Side-chain chemistry at a designed interface with DTX3L-like protein

The target, E3 ubiquitin-protein ligase DTX3L-like isoform X1 from Styela clava, is represented by this sequence: MMRQQSQEMEDTKKENKELKQKIKEFPSSSKVASSGLGIIHQQPPDGRMSVKTLDQSLPGYGELYTFVITYSFPAGSLNGVSYEAKEFTEYLPAVGYFKNMLTKAFNAGLLFKIQIIKSNRGEIIWNDEIPHKTNKYGGPENNGYPDDGHSKKLREALMAKLKLAGIRL

The starting design is a 68-residue minibinder: MSRLIKEAPNMTEEQRREIAKELIAKAKGKDLSGKYKNMIELIEADIEMGASSEDLDLYADALLKIIN

Folding the sequences together gives this model.
């Protein structure tokens, strides 16, 4: 799937010349969501973050327990763009340092944004500058574990975002 | 439940940290294949960042499972 996206971006670039001639501004399929409608670079308000600990380990992390981190957002609107309620879940080895940094990043509004789908409708999405694992298993191809280097990438991304936001650890 | 809390409720956070560091050294010596390398590195990072006494107890329990 990942290499397909790279090729699809090149195809979309070449197709822009053709589509300018016969514009249907937005196909009803949501493929347009990432290609032209813009992003509200603000995390929706009134979200909640919760952490549950599982007494099982993720592949590659031996005897550590697992954090299941859930982010829940109610329906709402921001800058005239309405969005549905949405819930996100990610998995991490149970190391307090990650929980602390993610809590600070969430409270500072750094983990999510809104993809505009239509002129007055949006979808809450991850801030993809911060990597996250949405599955416990299946390795990098399944956005899961094991994935050597993920914990380092996550740590560096969170530290960079928190530093730019002026938030001390 | 963490054994460090149960066995030594008066232990300071600094004492817990020193015990965790000793357990890390032993776990590294035992883990010659590197099966637990990622776990040990995360625990080390959290200790450097000032892990709480509760977390230090959990890490010690995890490290003891490698050593034993």
């Amino acid at each position: 799937m990942m290499r397909q996206q790279s090729q699809e971006m090149e195809d979309t670039k070449k197709e822009n010349k053709e589509l300018k001639q016969k514009i249907k501004e937005f196909p009803s399929s949501s493929k347009v969501a990432s290609s032209g409608l813009g992003i509200i670079h603000q995390q929706p308000p009134d979200g909640r973050m919760s952490v549950k600990t599982l007494d099982q380990s993720l592949p590659g992390y031996g005897e550590l327990y697992t954090f299941v981190i859930t982010y829940s957002f109610p329906a709402g609107s921001l800058n005239g763009v309405s969005y549905e309620a949405k819930e996100f879940t990610e998995y991490l080895p149970a190391v307090g340092y990650f929980k602390n940094m993610l809590t600070k990043a969430f409270n500072a509004g750094l983990l999510f944004k809104i993809q505009i789908i239509k002129s007055n409708r949006g979808e809450i999405i991850w801030n993809d500058e911060i990597p996250h694992k949405t599955n416990k298993y299946g390795g990098p191809e399944n956005n899961g574990y094991p994935d050597d280097g993920h914990s380092k990438k996550l740590r560096e991304a969170l530290m960079a975002k928190l530093k730019l936001a002026g938030i001390r650890l | 439940m963490s054994r460090l809390i149960k066995e030594a409720p008066n232990m300071t956070e600094e004492q817990r940290r020193e015990i965790a560091k000793e357990l890390i050294a032993k776990a590294k010596g035992k883990d010659l294949s590197g099966k637990y390398k990622n776990m040990i590195e995360l625990i080390e990072a959290d200790i450097e960042m000032g892990a709480s006494s509760e977390d230090l107890d959990l890490y010690a329990d995890a490290l003891l499972k490698i050593i034993n």

The site on the target combines a loop running from G60 to Y65 with a stretch around V95, where a helix begins with G96 and Y97. Target Y61, L64, V95 and F98 offer nonpolar surface, and the charged D55, E63, K99 and R155 lie nearby. The binder faces this site mainly with its third and fourth helices.

All structures and binding outcomes described here are computed, and none is measured. Each candidate carries one or more replacements in the template, meaning the best binder so far, and is compared with it.

The first candidate combines T12S, Y36Q, L42D and L56F. In the starting design, binder L42 lies against target Y61, P93, V95, F98 and S151, binder Y36 touches target G62, and the other two residues make no lasting contact. Together the replacements are predicted to impair binding severely, and the model cannot place the binder with confidence. A carboxylate in the largely nonpolar surroundings of position 42 is a plausible cause, although its effect cannot be separated from the others.

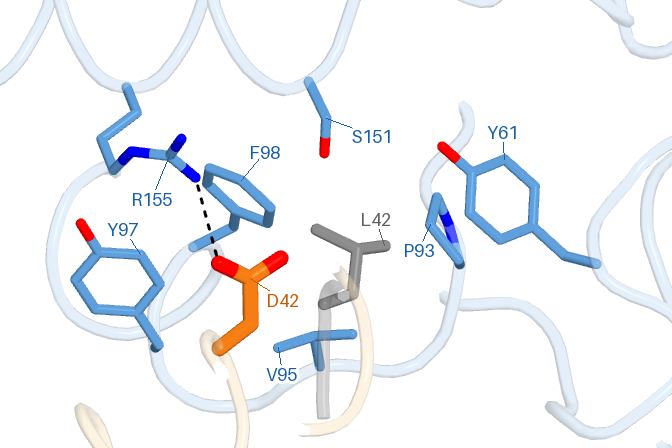
L42D among target Y61, P93, V95, F98 and S151, with the old side chain in gray, the new one in orange and target residues in blue. Each close-up shows one of several predicted models, with close polar atoms joined by dashes; the text follows the consensus of the predictions, so the two can differ.

The next candidate carries Y36R, M39A, D46E and M49Y. Binder Y36 and M39 rest on the target loop, M39 spanning Y61 to L64, while binder D46 and M49 meet target Y97, with D46 also bonding to its backbone. By the model, this candidate is less likely to bind. R36 and E46 form salt bridges with target E63 and R155, and Y49 reaches target L169, but the bond to the Y97 backbone disappears and A39 covers less of the loop. These losses may outweigh the new charge pairs.

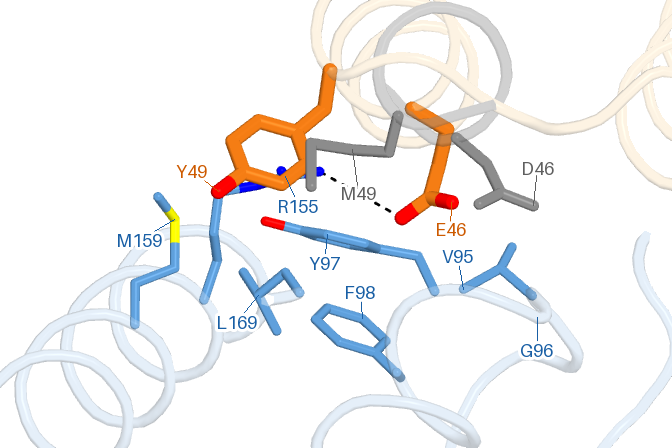
D46E and M49Y beside target V95, Y97, R155 and L169.

L42F, again made in the starting design, changes only the third-helix leucine that sits among target Y61, V95 and F98. It is predicted to improve binding, and this candidate becomes the template. The phenylalanine keeps those neighbours, though not P93, and may fill the space between them better. Contacts also change elsewhere: binder D55 gains a salt bridge with target K99, binder L58 and D61 meet target T53 and Y65, and binder N38 and M39 leave target Y61.

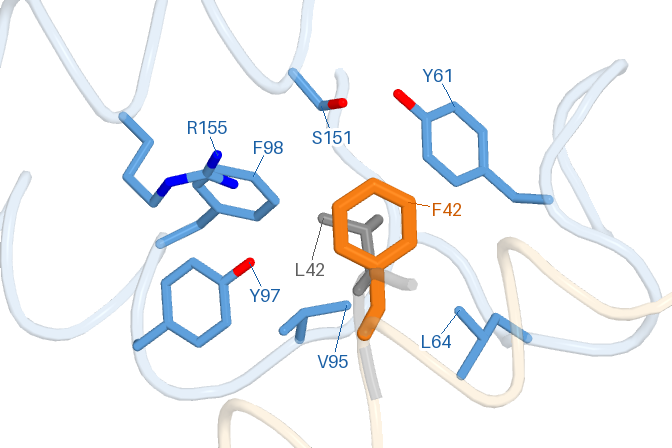
L42F with target Y61, L64, V95 and F98.

D46L replaces a third-helix aspartate that lies against target V95, G96 and Y97 and hydrogen-bonds to the backbone of the latter two. The model makes this candidate far less likely to bind. Leucine touches target V95, Y97 and F98, but the hydrogen bonds are gone and the binder shifts. Backbone NH groups at the start of a helix often need an acceptor, which probably explains why aspartate suits this spot despite its nonpolar neighbours.

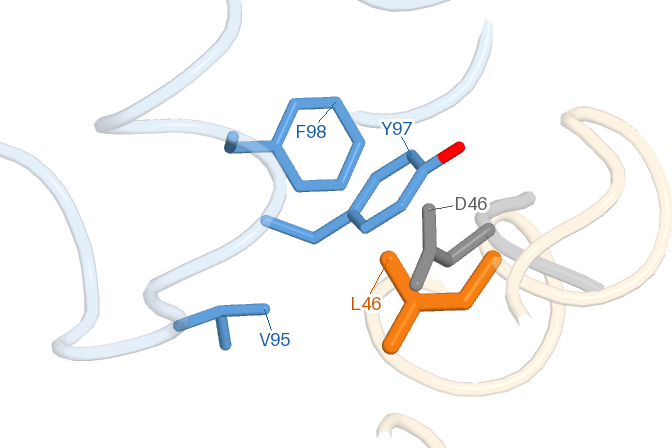
D46L near target V95, Y97 and F98, with the old binder superimposed on the new pose.

In the binder's fourth helix, D55N changes the aspartate paired with target K99 to its amide. Binding is predicted to be greatly impaired, and no reliable bound arrangement emerges. Since the two side chains are nearly the same size, the likely cause is the loss of the salt bridge with nothing to compensate for it.

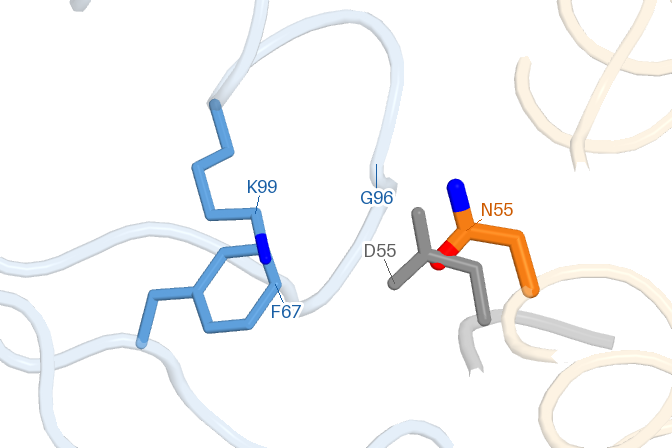
Binder D55N beside target F67, G96 and K99.

Y59W alters a tyrosine on the same helix that contacts target L64 and V95 and hydrogen-bonds to the G96 backbone. This replacement is predicted to impair binding sharply. Of those contacts tryptophan retains only V95, the binder moves, and the salt bridge to target K99 breaks. The larger ring apparently cannot reproduce the tyrosine's combination of fit and hydroxyl position.

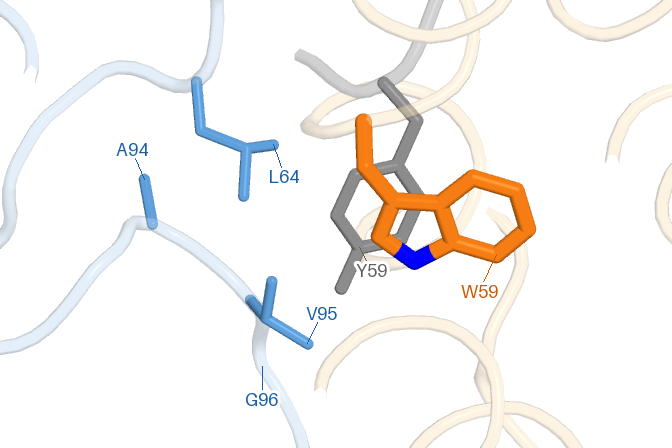
Y59W with target L64, A94, V95 and G96.

Binder M49, which leans on target Y97, is the site of M49T. The candidate is much less likely to bind, by the model, and its placement is too uncertain to supply new contacts. Threonine may be too short to cover the tyrosine, and its branched side chain is also less favorable in a helix.

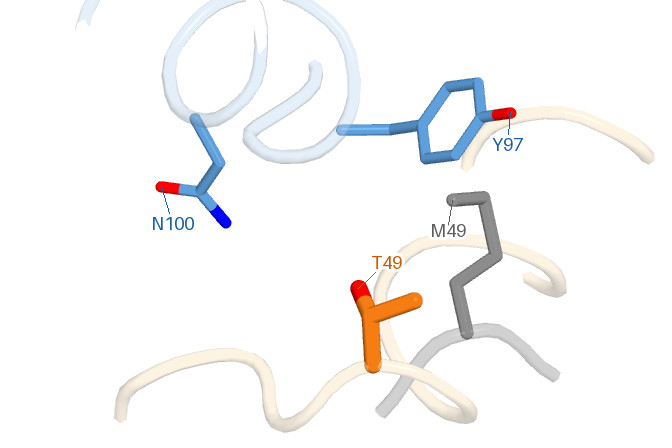
M49T near target Y97 and N100.

A62S adds a hydroxyl to a fourth-helix alanine that touches target E63 and L64. The prediction is improved binding, so the template now carries both L42F and A62S. Serine stays against target E63 and hydrogen-bonds to its backbone. It probably helps by satisfying an exposed polar group of the loop while adding little bulk.

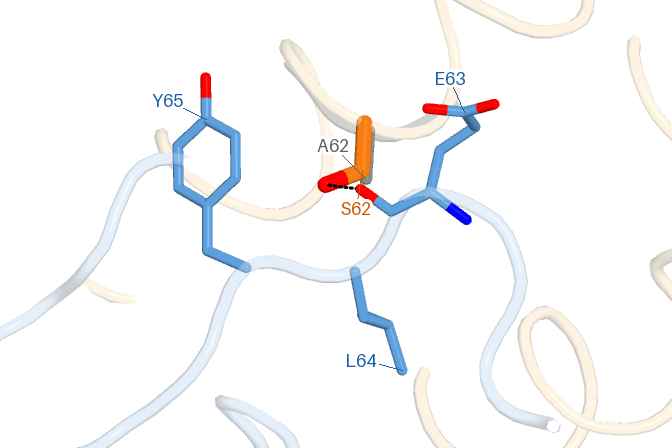
A62S against target E63, L64 and Y65.

F42Y adds a hydroxyl to the ring lying among target Y61, V95, F98 and S151. Predicted binding is essentially unchanged, and the template keeps phenylalanine. Tyrosine holds the same contacts except F98, suggesting that the site has room for the hydroxyl but little use for it.

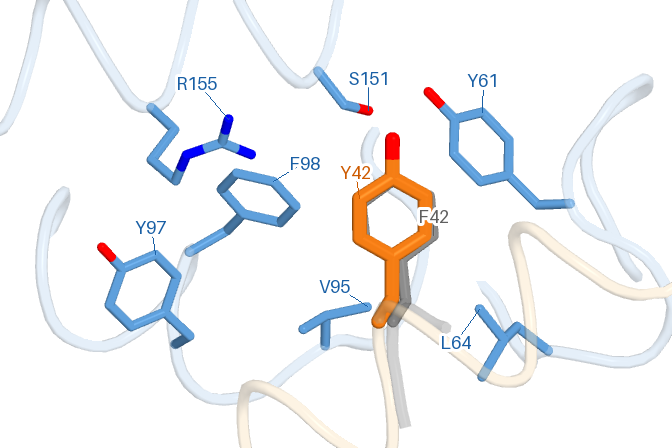
F42Y among target Y61, V95, F98 and S151.

Another candidate joins M1L, F42D, A45R and M49N. Binder M1 has no regular partner, F42 occupies the patch around target V95, and A45 grazes target Y97 while M49 rests on it. The combination is predicted to impair binding heavily. D42 hydrogen-bonds to target Y61 and S151 but gives up V95 and F98, N49 hardly reaches target Y97, and R45 brings a positive charge close to target R155. Any of these could contribute, and the new hydrogen bonds evidently do not make up the difference.

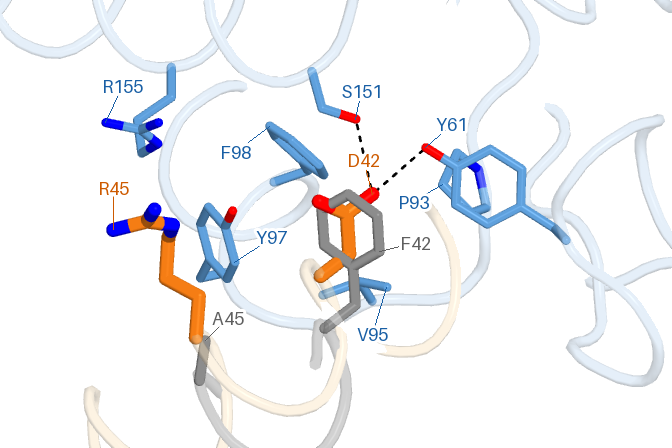
F42D and A45R with target Y61, V95, Y97, S151 and R155.

K65S shortens a fourth-helix lysine that lies along target E63 and forms a salt bridge with the target's own D55. By the model, the result is less likely to bind. Serine still touches E63, so the missing charge pair is the simplest explanation.

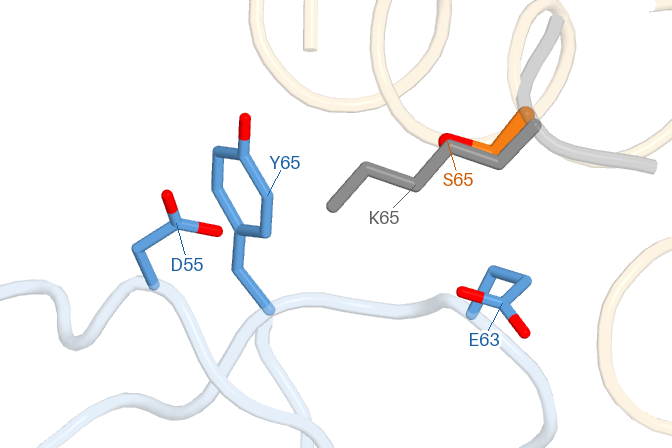
K65S near target D55, E63 and Y65.

A45E places a glutamate where the third-helix alanine only brushes target Y97. The candidate is about as likely to bind as the template, by the model, and is not retained. E45 nevertheless lies against Y97, hydrogen-bonds to it and pairs with target R155. The cost of taking these polar groups out of water may cancel the benefit.

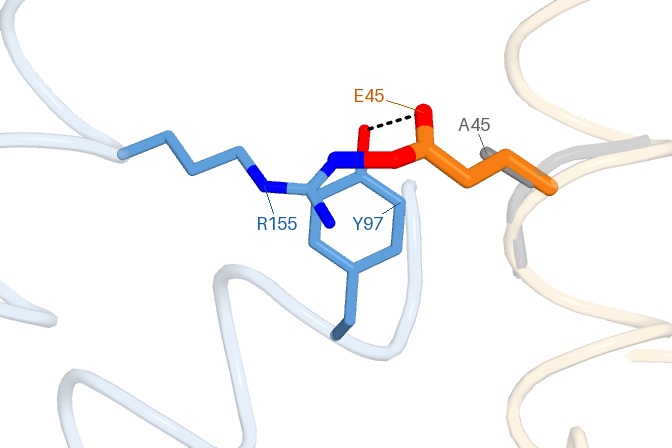
A45E beside target Y97 and R155.

N38I replaces a third-helix asparagine that hydrogen-bonds to the backbone of target G60. The model predicts no appreciable change in binding, and asparagine stays in the template. Isoleucine lies against target Y61 instead, in what appears to be an even exchange of a polar contact for a nonpolar one.

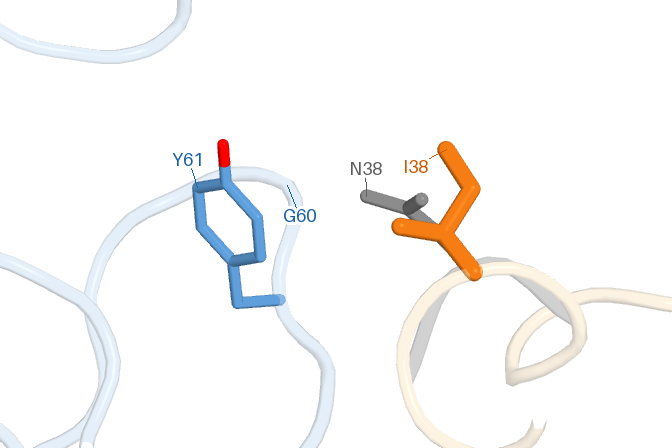
N38I with target G60 and Y61.

K65Q puts a long, neutral side chain in place of the lysine that meets target D55 and E63. A large impairment of binding is predicted, with no dependable placement of the binder. Taken with K65S, this suggests that the positive charge matters, although the contacts do not explain why glutamine fares worse than serine.

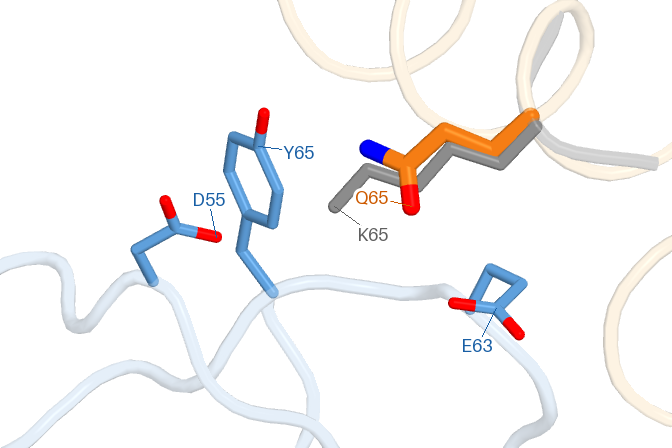
K65Q near target D55, E63 and Y65, with the variant superimposed on the earlier design's pose.

M1L, F42L, A45E and D55M are then made together. In the template, binder M1 makes no consistent contact, F42 sits among target Y61, V95, F98 and S151, A45 skims target Y97, and D55 pairs with target K99. This candidate is more likely to bind, by the model, and becomes the template. L42 contacts target Y61, L64 and V95, E45 again engages target Y97 and R155, and M55 settles against target F67, V95 and G96. Methionine may replace the lost salt bridge with nonpolar packing that asparagine could not supply. That reading fits the earlier indifference to A45E and preference for F42, but no candidate tests D55M alone, so the gain belongs to the combination.

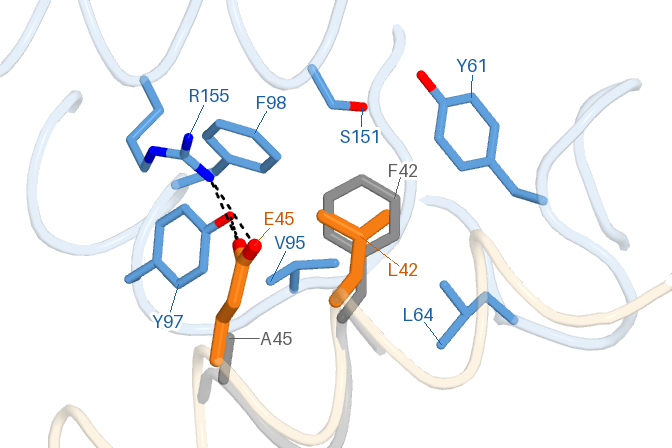
F42L and A45E with target Y61, L64, V95, Y97 and R155.

S62L exchanges the binder serine bonded to the backbone of target E63 for a larger, nonpolar residue. It is predicted to impair binding, and serine is kept. Leucine touches target E63, L64 and Y65 but forfeits the hydrogen bond, while binder L42, M55 and Y59 lose contact with target V95, F67 and L64, respectively. Its bulk seems to disturb the fit across the interface.

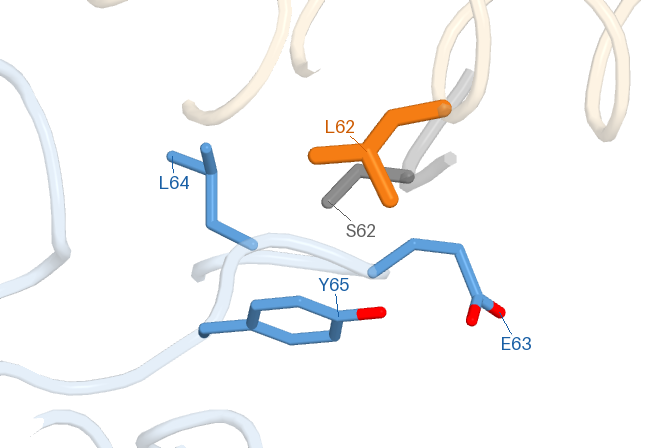
S62L against target E63, L64 and Y65.

The best design overall carries M1L, A45E, D55M and A62S, with position 42 returned to leucine. By the model, it is far more likely to bind than the starting design, and its interface is predicted with confidence.

Its sequence is: LSRLIKEAPNMTEEQRREIAKELIAKAKGKDLSGKYKNMIELIEEDIEMGASSEMLDLYADSLLKIIN

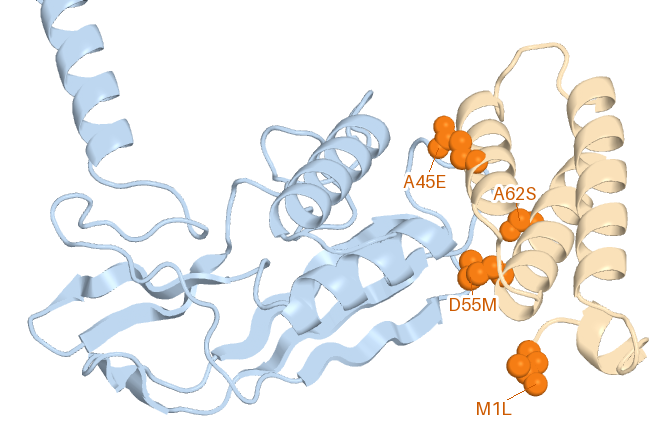
The final complex, with the target in pale blue, the binder in pale orange and the side chains that differ from the start as orange spheres.

The predictions favor a binder that covers the target's nonpolar surface and supplies well-placed partners for its backbone. Binder position 42 suits leucine or an aromatic ring against target Y61 and V95, and methionine is the best residue tried at 49, against target Y97. Binder D46 and Y59 bond to the backbone where the target helix begins, a small serine at 62 bonds to the target loop, and lysine at 65 pairs with target D55. Binder position 55 appears to need either an acid for target K99 or, on the evidence of one combination, a methionine reaching target F67. Positions 38 and 45 tolerate isoleucine and glutamate, respectively, without a clear gain from either alone.

The predictions disfavor leucine at binder positions 46 and 62, threonine at 49, asparagine at 55, tryptophan at 59 and loss of the charge at 65. Aspartate at 42 and arginine facing target R155 are also suspect, though both appear only alongside other replacements. Added contacts are a poor guide by themselves, and the modelled interface generally fares best when its backbone hydrogen bonds to target E63, G96 and Y97 are preserved along with the packing around them.